# Redesigning an antibody Fv against an Eggerthella response regulator

A proline at the start of a helix stood in the middle of this site, with charged and hydrophobic side chains around it. The target was a response regulator transcription factor from Eggerthella sinensis, possibly just one domain of it. All structures and outcomes here came from comparing computer predictions, and nothing was measured.

Target: EAPEDAARRLSQSIVARCDEIAAAYALSPRETEVFMLLAQGRTCSFVQEELVLAESTVKTHMSHIYGKLGVSGRQEMMDLLFGESKEKTGA

Starting Fv: VH: QVQLVESGGGVVQPGGSLRLSCAASGFTFSKSPMHWVRQVPGKGLEWVAIIIGLGDLKYYADSVQGRFTISRDNSKKTLFLRMNSLRAEDTAVYYCAKEDNDVQFIAYWGQGTLVTVSS VL: DIQMTQSPSTLSASVGDRVTITCRASQGKLLEIAWYQQKPGKAPKLLIYKNSNLQSGVPSRFSGSGSGTEFTLTITSLQPEDFATYYCQQDSLRQTFGQGTKVEIK

The predicted pose of the binder on its target:
């Protein structure tokens, strides 16, 4: 199996997990785009450039994402993504 | 200025297929979430599908899941909706729609294209 | 999916009246919604976004309020051009619309 094919399958698995989380926690379309980039290890400045958003707007989205997911920051978000999640806050 | 122009509507028999197109201009197409929304004449709005440009995430209304496919060609700035296994209840005006980046809700709509599914 | 239920389905009113339309979500603690106006044969027009913000060019007689699962659209002095159908829409991935509220001439 070619290395690029293995990497593509791993990337698709991460996308599928993010898709499950975004749907389960009712993320908005823009929140999902930001979440997907953050989950793939992208920086806040990368998100700003990629999505053509101001820094304050990205930080607002990050706050809303963390609130919807019931996590306090990036580490807890990553734990949720990979099965070490905290209990969801609210309904 | 944002412009969205739908095409590809028409009359089709039940069980048939159709592909709708939406030509987009005036914004960075590849980085914008794009929607299809439909409306049976005289009835309410029904959201159909979204494609999130980065990562190609796609979500569908339950009523069309498994039958419709949303896709995009970023080089041609064109959004598509492929509709298979069409039913009478799919008869509607189909709108292409774009969110406003700052507002983060649909703010730009095409004029719509009519799909009629009848024998 | 989050279901959006509008009330009333139809509302009869006269020019100058104050009208209120309610939209209730089946779930959603941090949900934000938009309101749209639609006239026959036309695409919908965004009026209110993120519960209470007026879209550019929308008259100030329109206002939105609410949070959590209950939201309202208010028109404080109904004008002839306001006879239309109004829809709420929620901001999650499956951007479901309410079923609509038709505002008719009394």
């Amino acid at each position: 199996e070619a290395p690029e094919d293995a990497a593509r399958r791993l990337s698709q698995s991460i996308v599928a997990r993010c898709d499950e989380i975004a749907a389960a926690y009712a993320l908005s379309p823009r929140e999902t785009e930001v979440f997907m980039l953050l989950a793939q290890g992208r920086t806040c400045s990368f998100v700003q450039e990629e999505l053509v958003l101001a820094e304050s707007t990205v930080k607002t989205h990050m706050s809303h994402i963390y609130g919807k997911l019931g996590v306090s920051g990036r580490q807890e978000m990553m734990d949720l993504l990979f099965g070490e999640s905290k209990e969801k806050t609210g309904a | 200025q944002v412009q969205l122009v739908e095409s590809g509507g028409g009359v089709v028999q039940p069980g048939g297929s159709l592909r709708l197109s939406c030509a987009a201009s005036g914004f960075t197409f590849s980085k914008s979430p794009m929607h299809w929304v439909r409306q049976v004449p005289g009835k309410g709005l029904e959201w159909v599908a979204i494609i999130i440009g980065l990562g190609d995430l796609k979500y569908y209304a339950d009523s069309v899941q498994g039958r419709f496919t949303i896709s995009r060609d970023n080089s041609k700035k064109t959004l598509f909706l492929r509709m298979n296994s069409l039913r009478a209840e799919d008869t509607a005006v189909y709108y292409c729609a774009k969110e406003d980046n700052d507002v983060q809700f649909i703010a730009y709509w095409g004029q719509g294209t009519l799909v009629t599914v009848s024998s | 999916d989050i279901q959006m239920t509008q009330s009333p389905s139809t509302l009869s009113a006269s020019v100058g009246d104050r009208v209120t339309i309610t939209c209730r979500a089946s779930q959603g603690k941090l949900l934000e919604i938009a309101w749209y106006q639609q006239k026959p044969g036309k695409a919908p027009k965004l009026l209110i976004y993120k519960n209470s913000n007026l879209q550019s060019g929308v008259p100030s007689r329109f206002s939105g309020s609410g949070s959590g699962t209950e939201f309202t659209l208010t028109i404080t002095s109904l004008q002839p051009e306001d006879f239309a159908t109004y829809y709420c829409q929620q901001d999650s991935l499956r951007q479901t619309f309410g079923q609509g509220t038709k505002v008719e001439i009394k």

HC and LC mark the binder's heavy and light chains, each numbered sequentially. Every step was made on the incumbent, the best design up to then.

## Step 1: HC G55Y

Adding HC G55Y was predicted to make binding much tighter. This CDR-H2 glycine had made no consistent contact. Tyrosine lay against target V15 and M36 and hydrogen-bonded to target Q40, while the HC L54 backbone gained a hydrogen bond to target E33. A ring with a polar tip probably suited this hydrophobic patch with an amide at its edge. The change was kept.

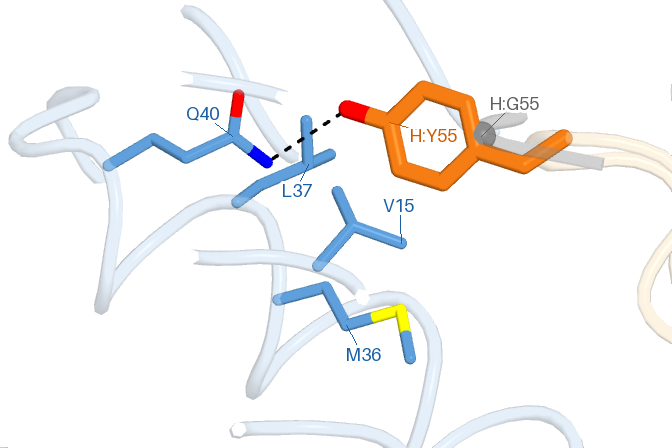
HC G55Y by target V15, M36, L37 and Q40, with old side chains gray, new ones orange and target residues blue. Each close-up shows one of several predicted models, with close polar atoms joined by dashes; only those that persist from model to model count as bonds in the text.

## Step 2: HC P33I + HC I52L

With HC P33I + HC I52L in place, predicted binding rose, and both were kept. In CDR-H1, isoleucine covered target P29, R30 and E33, where proline had reached only R30. In CDR-H2, leucine added target T32 to its predecessor's P29 and E33 contacts. HC N101 and LC K29 also picked up hydrogen bonds. Fuller hydrophobic packing around target P29 plausibly helped, though neither change was tested alone.

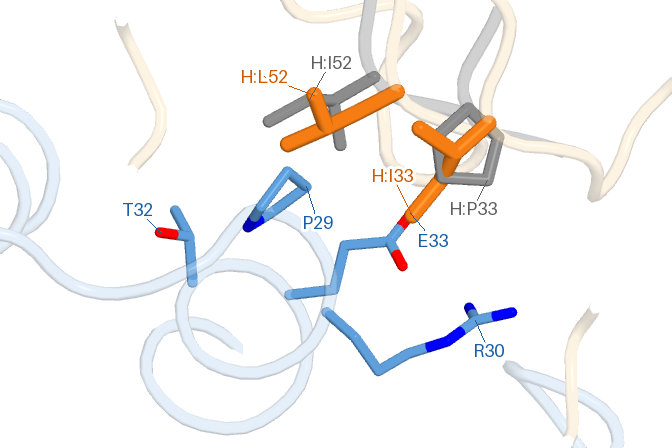
HC P33I + HC I52L by target P29, R30, T32 and E33.

## Step 3: HC L52A + LC S92R

In terms of predicted binding, HC L52A + LC S92R was a long way behind the incumbent, and was dropped. Alanine lost target P29 and T32, keeping only E33. The CDR-L3 arginine hydrogen-bonded to the target A26 backbone but brought its positive charge up against target K68. Lost packing, repulsion or both could have been responsible.

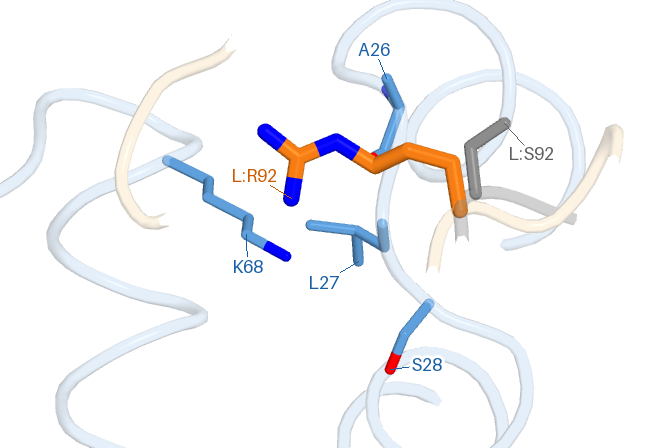
LC S92R by target A26, L27, S28 and K68.

## Step 4: HC D102E + HC Q104S + LC S92T

Given HC D102E + HC Q104S + LC S92T, the binder was expected to bind better, and all three were carried forward. In CDR-H3, aspartate had lacked a stable contact. The longer glutamate rested on target L53 and T57 and hydrogen-bonded to T57 and the A54 backbone, while neighboring HC N101 gained a bond to the target V52 backbone.

HC S104 preserved glutamine's hydrogen bond to target H61, and LC T92 stayed on target A26. Glutamate's extra reach looked the likeliest explanation, but it was not isolated.

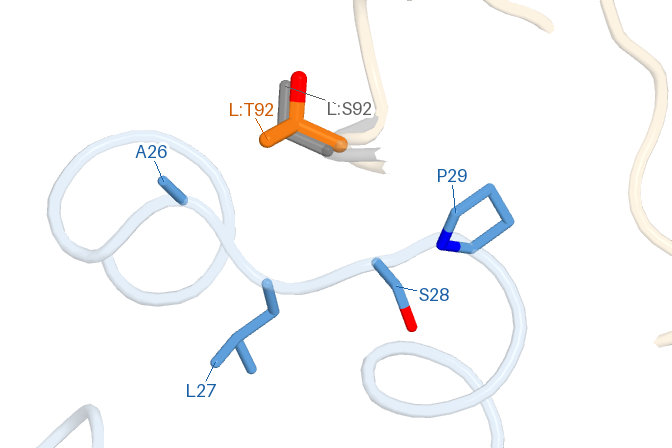
LC S92T by target A26, L27, S28 and P29.

## Step 5: HC I33P + HC Y55D

Adding HC I33P + HC Y55D weakened predicted binding, so the incumbent stayed. Proline gave up target P29 and E33. Aspartate only grazed target V15 and lost the hydrogen bond to Q40, as might be expected of a short, charged group on a hydrophobic patch. HC N101 also lost its bond to target R30. Either change could have carried the cost.

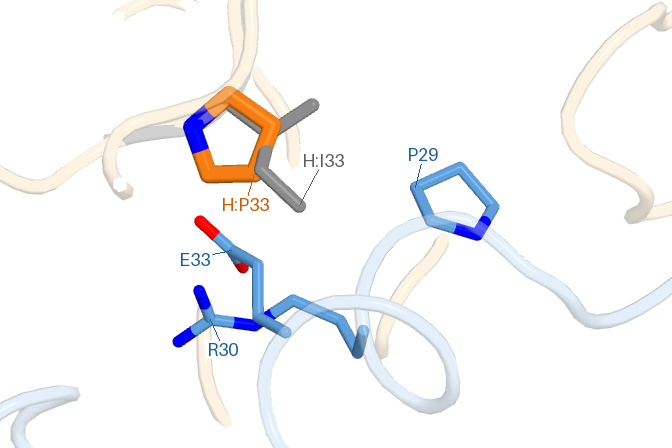
HC I33P by target P29, R30 and E33.

## Step 6: HC L57G + HC E102L + LC L30G

With HC L57G + HC E102L + LC L30G in place, computed binding fell, and the set was discarded. The HC glycine abandoned target M36, and the CDR-L1 glycine left target G67 and merely brushed K68. HC L102, whose side chain cannot hydrogen-bond, retained none of glutamate's contacts. With separate patches stripped at once, the blame could not be divided.

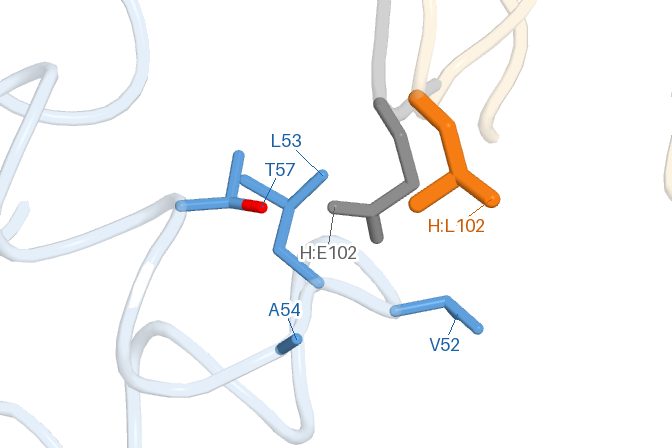
HC E102L by target V52, L53, A54 and T57.

## Step 7: LC L30W

For predicted binding, LC L30W was neither a gain nor a loss, and was not kept. Tryptophan added target H64 to leucine's G67 and K68 contacts, while HC S104 lost its bond to target H61. This edge apparently had room for a large ring without rewarding it.

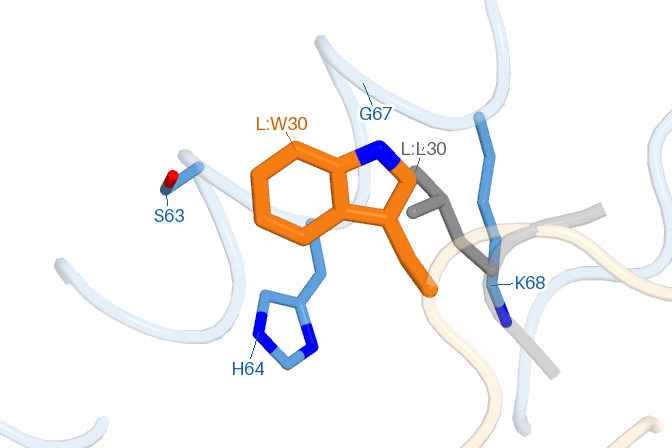
LC L30W by target S63, H64, G67 and K68.

## Step 8: HC N101Y + HC E102N + LC L93M

Given HC N101Y + HC E102N + LC L93M, the binder was expected to bind worse, and the changes were dropped. Tyrosine lost the hydrogen bonds to target R30 and V52. HC N102 held only the bond to target T57. In CDR-L3, methionine traded target A22 and T32 for S28, keeping P29 and the backbone pairing with L27. The thinner CDR-H3 hydrogen-bond network was a plausible cause.

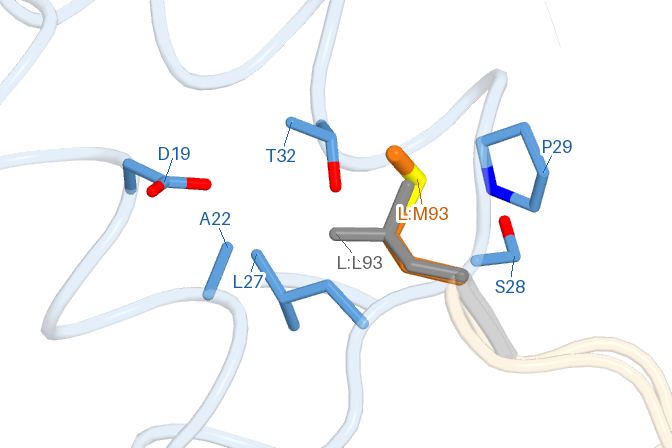
LC L93M by target D19, A22, L27, S28, P29 and T32.

## Step 9: LC E32D + LC K50A

Adding LC E32D + LC K50A made essentially no predicted difference, so neither was kept. The CDR-L1 aspartate swapped packing against target H64 for a hydrogen bond, but remained an acid near target E31. In CDR-L2, alanine removed only a glancing contact with target H61.

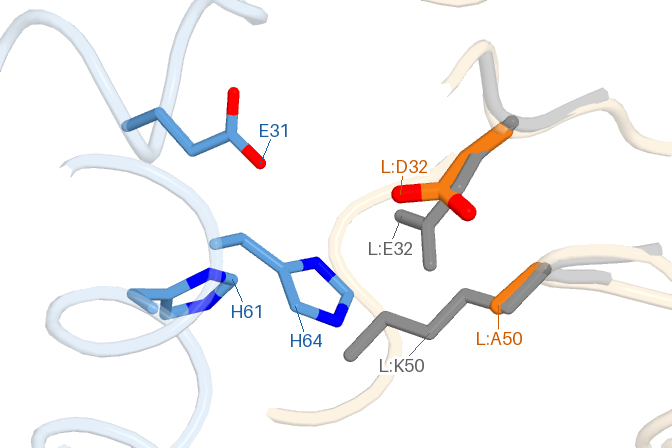
LC E32D + LC K50A by target E31, H61 and H64.

## Step 10: LC L93I

With LC L93I in place, predicted binding stayed level, and leucine remained. Isoleucine lost target A22 and T32 but held P29 and the backbone hydrogen bond with L27. That bond may have mattered more than side-chain shape.

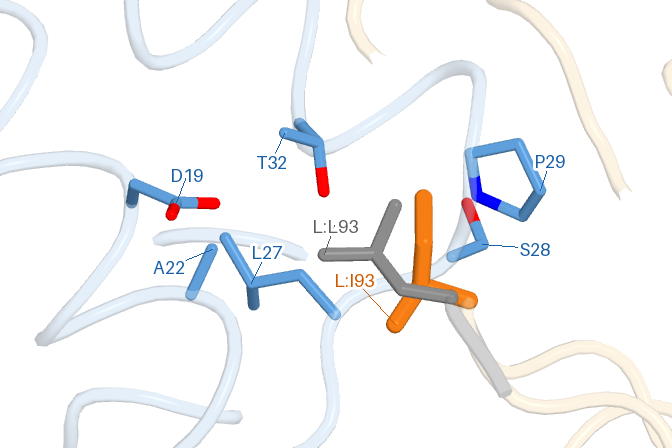
LC L93I by target D19, A22, L27, S28, P29 and T32.

## Step 11: LC Q95I

In terms of modelled binding, LC Q95I tied with the incumbent and was set aside. Both side chains only skimmed target P29, so this CDR-L3 position was probably too distant for added hydrophobicity to count.

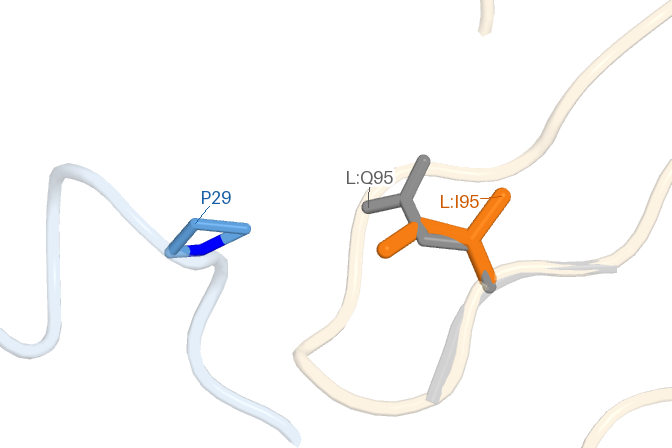
LC Q95I by target P29.

## Step 12: HC D100E + HC V103I + HC A107L

Given HC D100E + HC V103I + HC A107L, the binder was expected to bind no differently, and the incumbent stood. None of these CDR-H3 positions engaged the target consistently before or after, although some contacts shifted elsewhere.

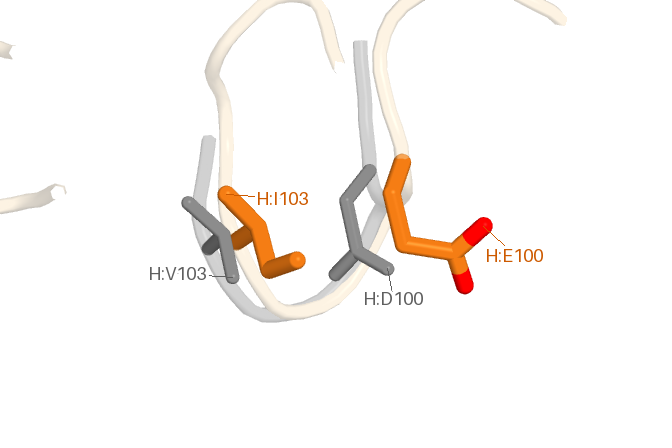
HC D100E + HC V103I, with no target residue near enough to draw.

## Step 13: LC L93K

Adding LC L93K left predicted binding about the same, and it was not adopted. Lysine formed a salt bridge and a hydrogen bond with target D19, retained A22, T32 and the L27 backbone pairing, and lost P29. The cost of pulling charges out of water may have offset the new bonds.

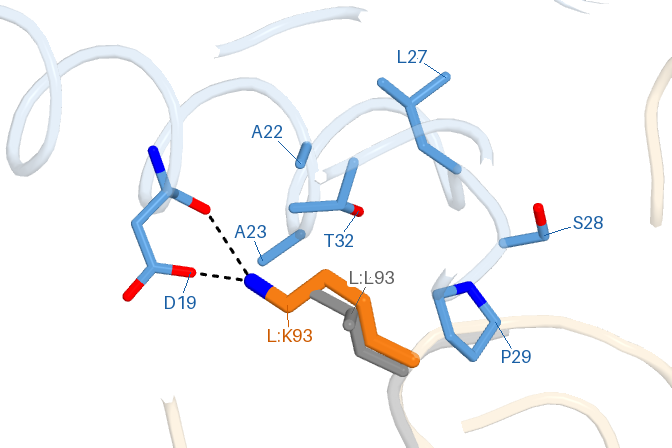
LC L93K by target D19, A22, L27, P29 and T32.

## Step 14: LC E32L

With LC E32L in place, computed binding held steady, so glutamate stayed. Leucine still touched target H64 and removed the like-charge pairing with target E31. The contacts did not explain why that relief brought no gain.

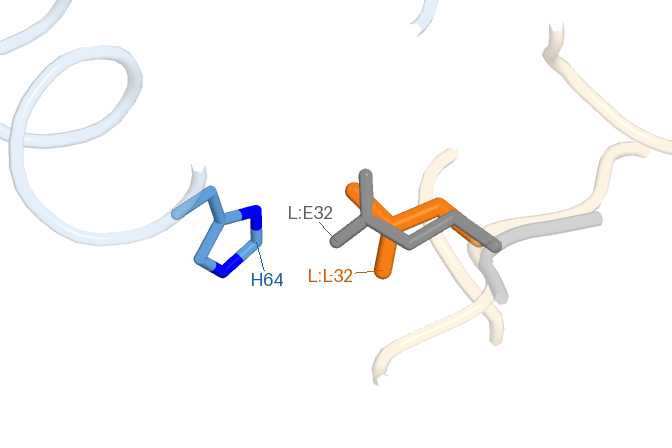
LC E32L by target H64.

## Step 15: HC N101Y + LC L30F

For predicted binding, HC N101Y + LC L30F was neither ahead nor behind, and was not kept. This time tyrosine packed against target V52 and bonded to R30 through its own backbone. Phenylalanine, like tryptophan, added target H64. Since HC Y101 was tolerated here, the loss in step 8 may have depended on the changes accompanying it.

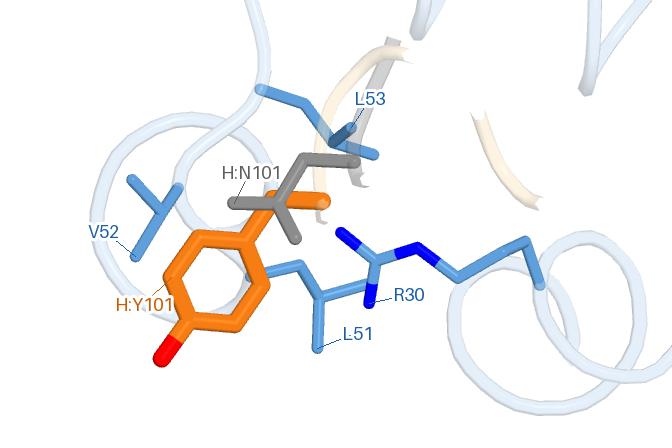
HC N101Y by target R30, L51, V52 and L53.

## What this target wants from a binder

The best design came from step 4 and carried HC P33I + I52L + G55Y + D102E + Q104S and LC S92T. Its interface was confidently modelled, and its predicted binding was far better than the start's.

Final Fv: VH: QVQLVESGGGVVQPGGSLRLSCAASGFTFSKSIMHWVRQVPGKGLEWVAIILGLYDLKYYADSVQGRFTISRDNSKKTLFLRMNSLRAEDTAVYYCAKEDNEVSFIAYWGQGTLVTVSS VL: DIQMTQSPSTLSASVGDRVTITCRASQGKLLEIAWYQQKPGKAPKLLIYKNSNLQSGVPSRFSGSGSGTEFTLTITSLQPEDFATYYCQQDTLRQTFGQGTKVEIK

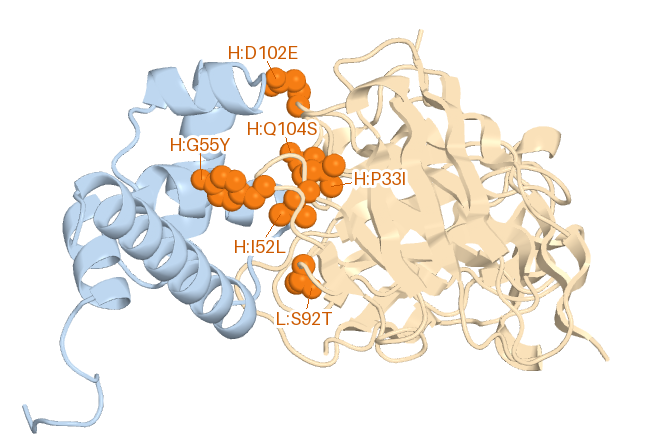
The whole final complex, with the target pale blue, the binder pale orange and side chains differing from the start as orange spheres.

The predictions favored aliphatic side chains around target P29 and E33, supplied by HC I33, I50 and L52. Their clearest preference was tyrosine at HC 55, spanning target V15 and Q40, beside HC L54 and L57 on target M36. HC Y59 held target D19 but was never varied.

From grouped changes, they also favored a long hydrogen-bond acceptor at HC 102, reaching target A54 and T57, and a small, uncharged residue at LC 92. LC 93 kept its backbone pairing with target L27 in every variant, and accepted leucine, isoleucine or lysine about equally.

The things to avoid, each seen only in combination, were shrinking the hydrophobic contacts, replacing HC Y55 with a short acid, losing the HC E102 hydrogen bonds and placing a positive charge beside target K68. Extra bulk at LC 30 or at positions away from the target brought no predicted benefit.